Engineer: The target is a universal stress protein from Actinomycetes: MTVAVAHHASGASAYVMEAAVDEAARRDTTLVVINVVTTKDLDTEEALRSGIGGLVEQAAAARGVDGVGWEVVIATSEDATIDDTATAILDAAEAAGAQMLVIGARRRSRVGKAFLGSVTQELLLDSSVPVLVVKDPVSA

The starting minibinder is: QEYLEFRPDDDDDEYRTTFRFGGRTFAAGFPSSSSSSSSSSDLALFAIVALLFGDVRELSPDVAEAEYDGETYTYRAVDD

In silico complex, binder last:
């Protein structure tokens, strides 16, 4: 059993990673970081793992958490479509034995209604495990 | 920072939404296959949007309210 976190290139990954580290520590389990790419090769994977490892260690330090085991899973989204990206994340989480999926949410619009973004909405609707949604800090 | 735990439905035909806000745990249920004009998943998503981006206030030690775009959702604390 693991805690999975979806690390999508956006700008809020530090706060999401901190919440994911906290949850893995609380549950005494491994953190699995899922990163979705459209092209997969060995050099890119090593660089991604190294960068993500740094983010995990920074998040652990920020939360005062020691000893959380973590792994990186690189998942491929062939067409980079919204549906394909969410499916890749969910499949990777299931393959990792995740008991929870951690994702970020940003406010998309100030006009009329805010919404979660299409990938986030699909993850919430299609996940077979609880989803922890982490809000970005609101700027003035 | 703020976060929400959204739990999938089990055999009760409801989405069970539990979330932590301000260090407290709140819960509400949403029908998973309601006969409303919106699907139950839409109602759960709107409630999540209200919790994340709306005005959340404590009405009492056991009751929180989330309001967004004229819609109001009421949640009860489930802490011990």
């Amino acid at each position: 059993m693991t805690v999975a976190v979806a690390h999508h290139a956006s700008g809020a990954s530090a706060y999401v990673m901190e919440a994911a580290v906290d949850e893995a520590a609380r549950r005494d389990t491994t953190l699995v970081v899922i990163n979705v790419v459209t092209t997969k090769d060995l050099d890119t994977e090593e660089a991604l793992r190294s960068g993500i490892g740094g983010l995990v260690e920074q998040a652990a330090a920020a939360r005062g958490v020691d000893g959380v085991g973590w792994e990186v899973v690189i998942a491929t989204s062939e067409d980079a479509t919204i549906d394909d990206t969410a499916t890749a994340i969910l499949d990777a989480a299931e393959a990792a034995g995740a008991q929870m999926l951690v994702i970020g949410a940003r406010r998309r619009s100030r006009v009329g209604k805010a919404f979660l973004g299409s990938v986030t909405q699909e993850l919430l609707l299609d996940s077979s495990v609880p989803v922890l949604v982490v809000k970005d800090p609101v700027s003035a | 920072q703020e976060y929400l735990e959204f739990r999938p439905d089990d055999d009760d035909d409801e989405y069970r939404t539990t979330f932590r806000f301000g260090g407290r745990t709140f819960a509400a249920g949403f029908p998973s296959s309601s006969s409303s004009s919106s699907s139950s998943s839409d109602l759960a998503l709107f409630a999540i949007v209200a919790l994340l981006f709306g005005d959340v206030r404590e009405l009492s030690p056991d009751v929180a309210e989330a309001e967004y775009d004229g819609e109001t959702y009421t949640y009860r604390a489930v802490d011990d």

Analyst: Every structure and binding outcome here is a prediction, with no affinity measurement behind it.

Engineer: The first variant is Y15F. Binder Y15, on the second strand, only grazes target L125. What happens?

Analyst: Predicted binding is essentially unchanged, and the start remains the incumbent. F15 makes no lasting contact, so the hydroxyl seems to matter little here.

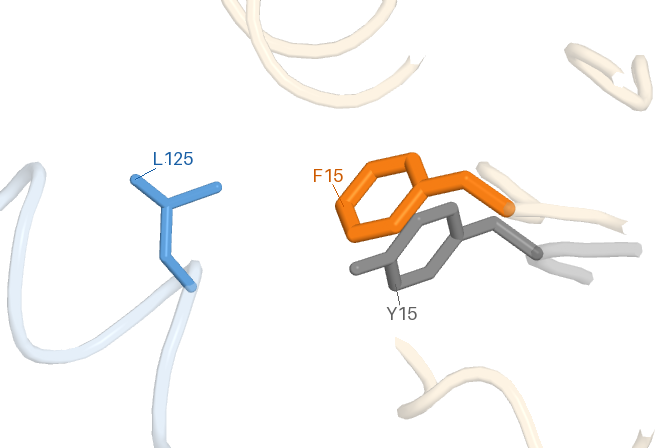
Y15F beside target L125, with old side chains gray, new ones orange and target residues blue. Throughout, dashed lines are the polar contacts of just the one model drawn; the text counts only contacts that most of the models share.

Engineer: What about D69N, in a loop resting against target K113?

Analyst: It is predicted to bind more weakly, with no reliable placement on the target. Losing the negative charge beside that lysine may be why.

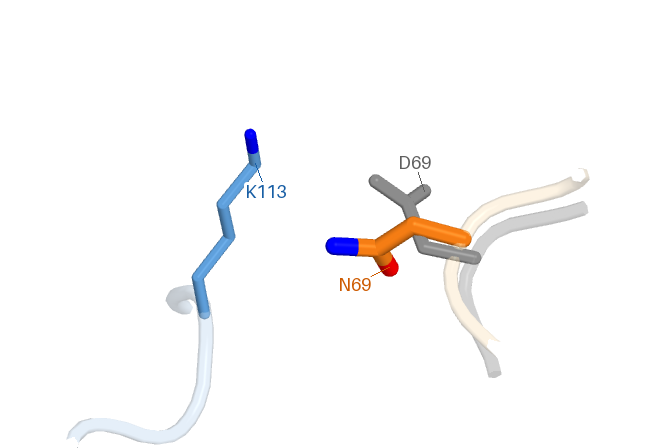
D69N with target K113.

Engineer: Next come R20W and V49W. Strand residue R20 has no stable contact, while helical V49 touches target A114 and L116.

Analyst: The pair is computed to be unfavorable and leaves the binding mode uncertain. Tryptophan may be too bulky at 49, though R20W could contribute.

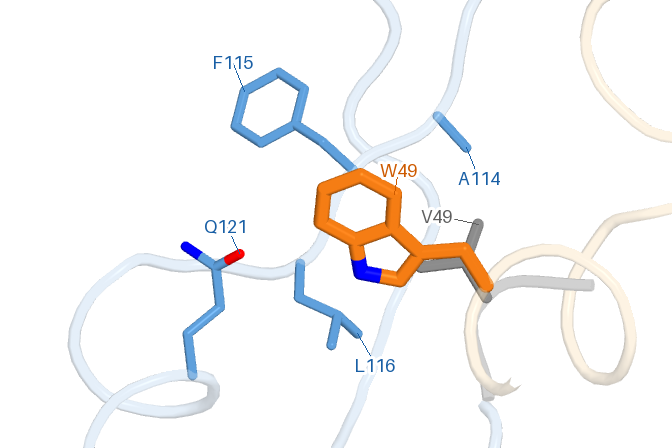
V49W with target A114, F115, L116 and Q121.

Engineer: And Y3M, E5D and R20Q? On the first strand, Y3 meets target L132 and E5 meets target M100; R20 sits clear.

Analyst: That is a poorer predicted binder, without a dependable complex. Aspartate generally suits strands badly, but the three effects cannot be separated.

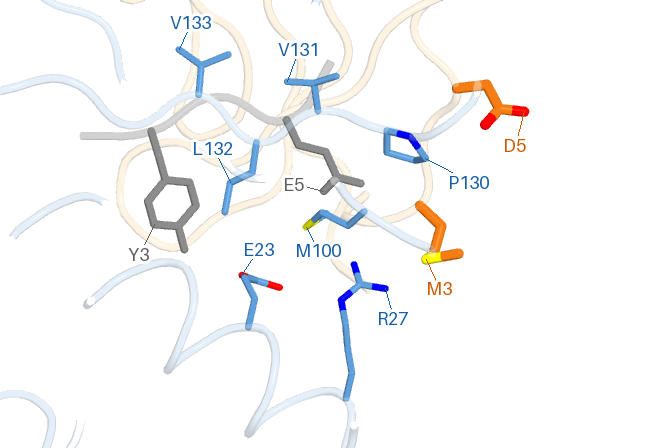
Y3M and E5D, overlaid on the incumbent's pose, near target M100 and L132.

Engineer: Y3F with F53T? Y3 touches target L132, and helical F53 lies against target R106, R107, A114 and L116.

Analyst: The result is a predicted loss, with the docking unresolved. Threonine probably cannot cover the ring's broad patch, although the missing Y3 hydroxyl might also count.

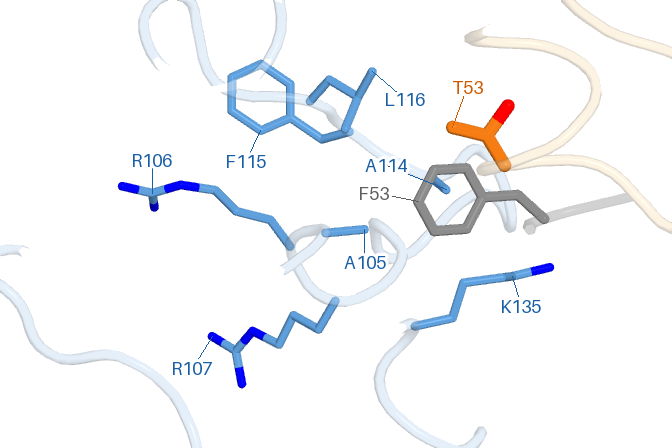
F53T with target R106, R107, A114 and L116.

Engineer: How do F6L and R7W fare? In the first strand, F6 touches target L124 and shares a backbone hydrogen bond with target V131; R7 contacts target P130.

Analyst: Together they are predicted to bind more weakly. No trustworthy arrangement emerges to show which is responsible.

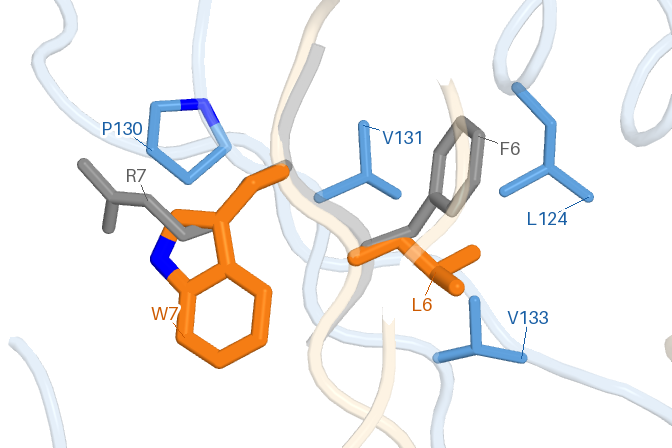
F6L and R7W with target L124, P130 and V131.

Engineer: Now E5R, L45W and D69S. E5 meets target M100, helical L45 touches target L124 and L125, and D69 adjoins target K113.

Analyst: This variant is computed to be unfavorable, and its position is unclear. Tryptophan could crowd the leucines, and serine, like asparagine, removes the charge at 69.

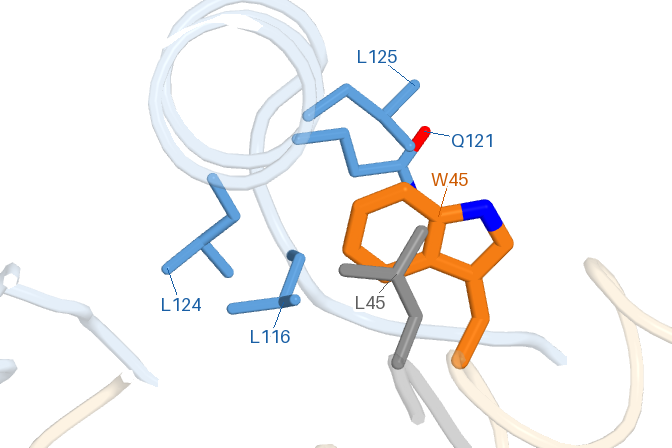
L45W with target Q121, L124 and L125.

Engineer: What of E2Q, L52M and D69Y? Loop residue E2 and helical L52 both hydrogen-bond to target K135 through backbone, E2 also leans against it, and D69 touches target K113.

Analyst: They give a poorer predicted binder with no settled pose. D69 is replaced again, but may not be the only cause.

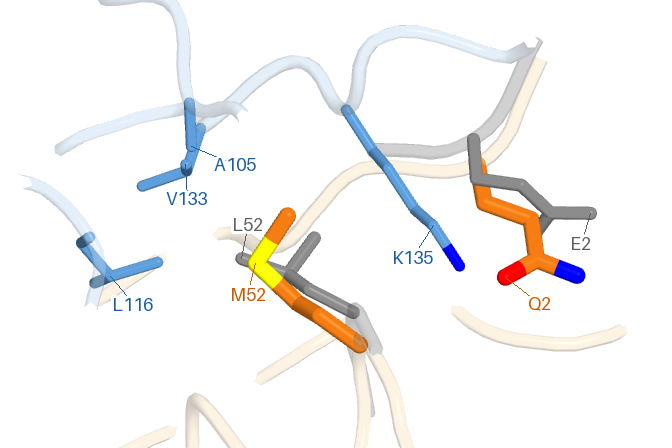
L52M and E2Q with target V133 and K135.

Engineer: And E2R alone, swapping that glutamate against target K135 for a positive residue?

Analyst: It is predicted to bind more tightly and becomes the incumbent. Binder P8 gains contact with target S128, and binder F53 with target K135. Yet R2 puts like charges close together, so its own contacts do not explain the gain.

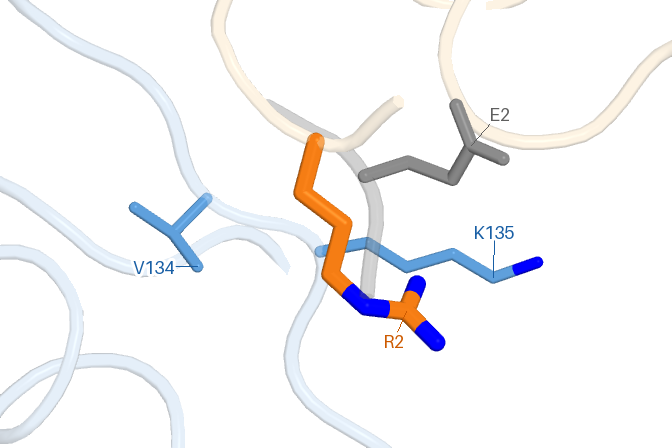
E2R with target V134 and K135.

Engineer: From there, E5M? Strand residue E5 now touches target M100 and P130.

Analyst: A large predicted loss follows, with no credible complex. Methionine looks compatible with those nonpolar neighbors, so the reason is unclear.

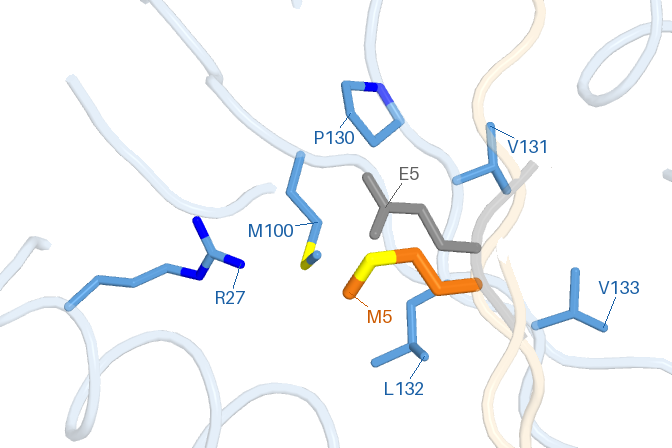
E5M with target M100, P130 and L132.

Engineer: Consider L45R and F53D in the helix. L45 touches target Q121, L124 and L125; F53 spans target A105, R106, R107, A114 and K135.

Analyst: That variant is predicted to bind far more weakly and cannot be placed reliably. Both mutations put charge where hydrophobic side chains sat, which is probably costly even with basic residues near 53.

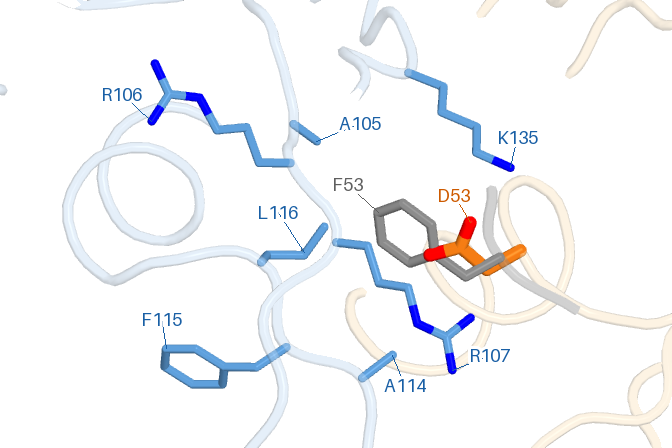
F53D, overlaid on the incumbent's pose, near target R106, R107, A114 and K135.

Engineer: What about L52N with F53Y? L52 touches target V133 and K135, keeping its backbone hydrogen bond, and F53 covers the patch just described.

Analyst: The combination is computed to be strongly unfavorable, and the pose is doubtful. Asparagine sacrifices nonpolar surface and suits helices poorly, but this pair cannot single it out.

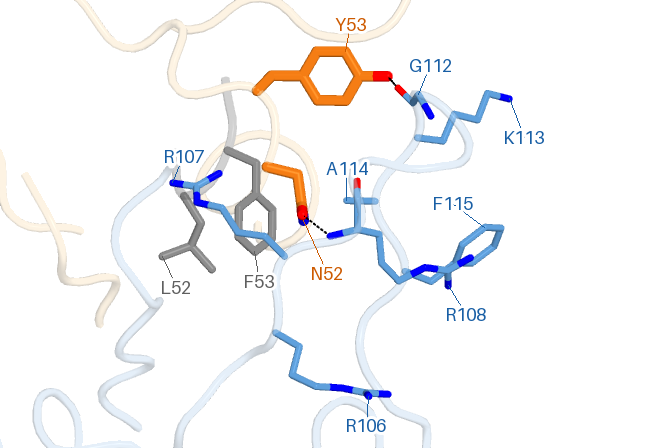
F53Y and L52N with target R106, R107 and A114.

Engineer: Then R2E and L4D? R2 sits near target K135, and L4 pairs with target V133 through the backbone.

Analyst: This is a much poorer predicted binder, lacking a clear binding mode. It undoes the earlier gain, and aspartate may also destabilize the strand pairing.

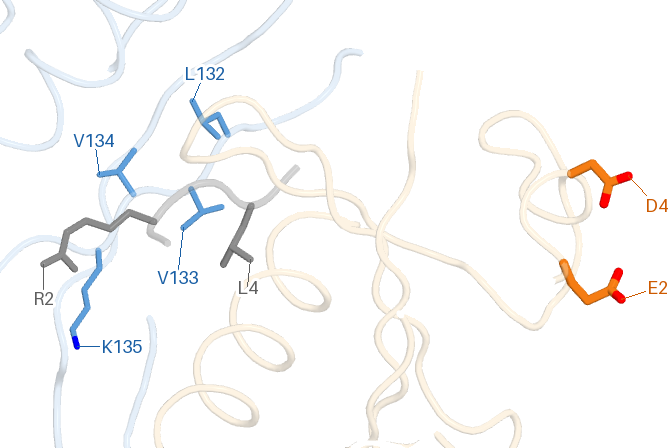
L4D and R2E, overlaid on the incumbent's pose, near target V133 and K135.

Engineer: How about E5L and F6V? E5 contacts target M100 and P130, while F6 touches target L124 and pairs with target V131.

Analyst: They bring a predicted gain, and both enter the incumbent. L5 lies against target L132, V6 keeps both interactions, and binder R2 hydrogen-bonds backbone to backbone with target K135 and touches the target's Y15. Valine's strand preference may help. Since E5M fared badly, hydrophobicity at 5 is not explanation enough.

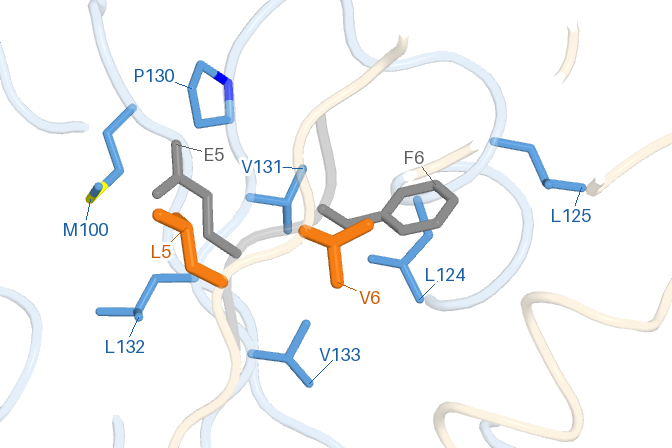
F6V and E5L with target L124, V131 and L132.

Engineer: Next are D10K, S41G and F53Y. Loop residues D10 and S41 have no persistent contacts here; F53 meets target R106, R107, A114, L116 and K135.

Analyst: The variant is predicted to bind more tightly, and all three carry forward. Y53 touches target R107 and A114 and hydrogen-bonds to the R107 backbone, while K10 and G41 make no stable contact. That bond plausibly helps, though the loop changes could too. It also makes L52N the likelier cause of the earlier loss.

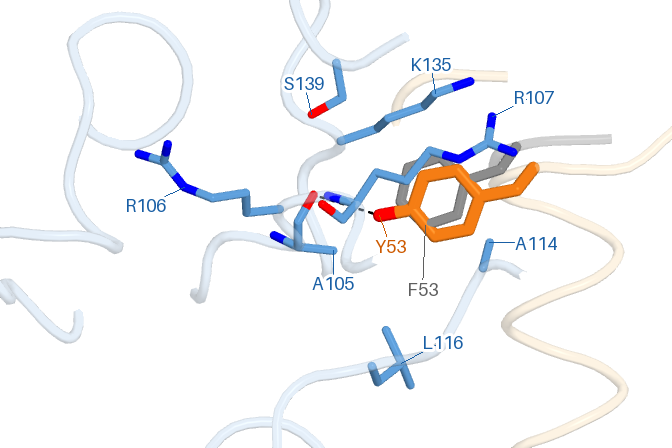
F53Y with target R106, R107, A114 and K135.

Engineer: And Y15F with V49E? Binder Y15 now touches target L125 and hydrogen-bonds to its backbone; V49 rests against target L116.

Analyst: A large loss is predicted. F15 only brushes L125, while E49 contacts target F115 and L116 and hydrogen-bonds to the L116 backbone. Binder L52 and Y53 pick up target L116 and F115 respectively, but Y53 loses its R107 bond and binder Y68 its packing against target A114. The missing hydroxyl and a charge in a nonpolar patch may both hurt.

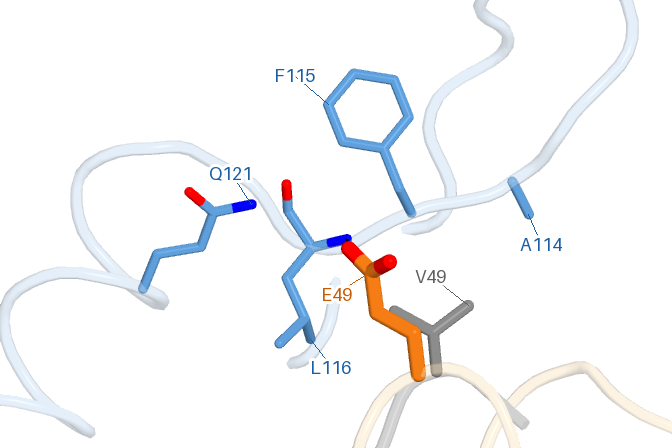
V49E with target A114, F115 and L116.

Engineer: What about Y15F with G29I? Binder Y15 has that same bond to target L125, and G29, on the third strand, has no regular contact.

Analyst: It is computed to be far less favorable. F15 still touches L125 but cannot form the bond, and I29 makes no lasting contact. The hydroxyl may matter now that it has a partner, unlike at the start, though isoleucine could also strain the fold.

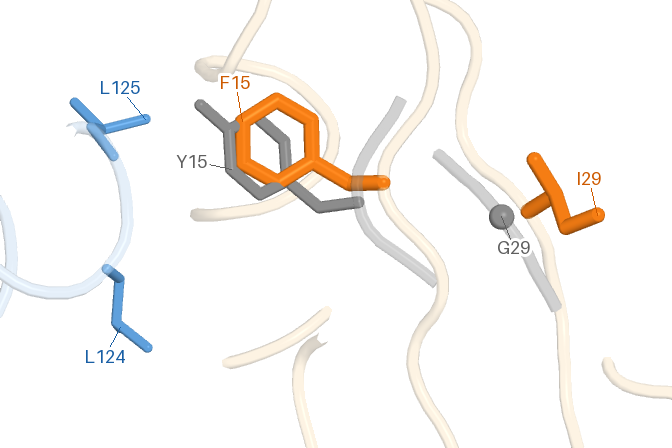
Y15F and G29I with target L124 and L125.

Engineer: Which design is best overall?

Analyst: The one carrying E2R, E5L, F6V, D10K, S41G and F53Y, a far better predicted binder than the start, with a confidently modelled interface: QRYLLVRPDKDDDEYRTTFRFGGRTFAAGFPSSSSSSSSSGDLALFAIVALLYGDVRELSPDVAEAEYDGETYTYRAVDD

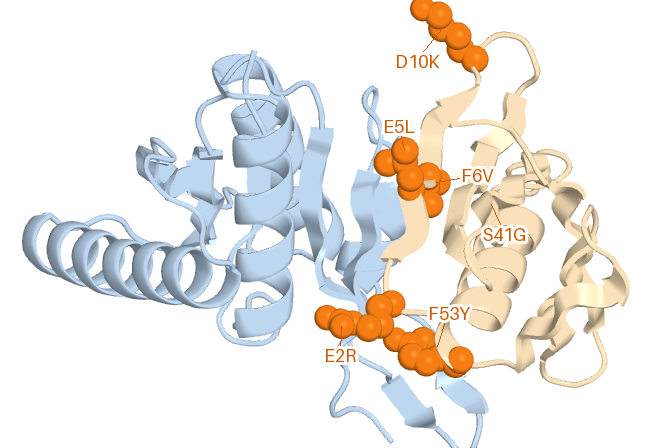
The final complex, with the target pale blue, the binder pale orange and changed side chains as orange spheres.

Engineer: What does this target want from a binder?

Analyst: The predictions favor a strand pairing, with binder positions 2, 4 and 6 bonded to the backbone of target K135, V133 and V131. Arginine is preferred to glutamate at 2, and leucine with valine suits 5 and 6. Alongside, they favor moderately sized hydrophobic helix residues: L45 and I48 against target L124, V49 against target L116, and L52 by target K135.

Binder tyrosines 15, 53 and 68 make modelled hydrogen bonds to the backbone of target L125, R107 and A114, and binder D69 forms a salt bridge with target K113.

The predictions argue against neutralizing D69 or putting methionine at 5. Less certainly, because the mutations came in groups, they disfavor aspartate in the pairing strand, tryptophan or charge at 45 and 49, asparagine at 52, and losing the ring at 53 or a bonded hydroxyl at 15.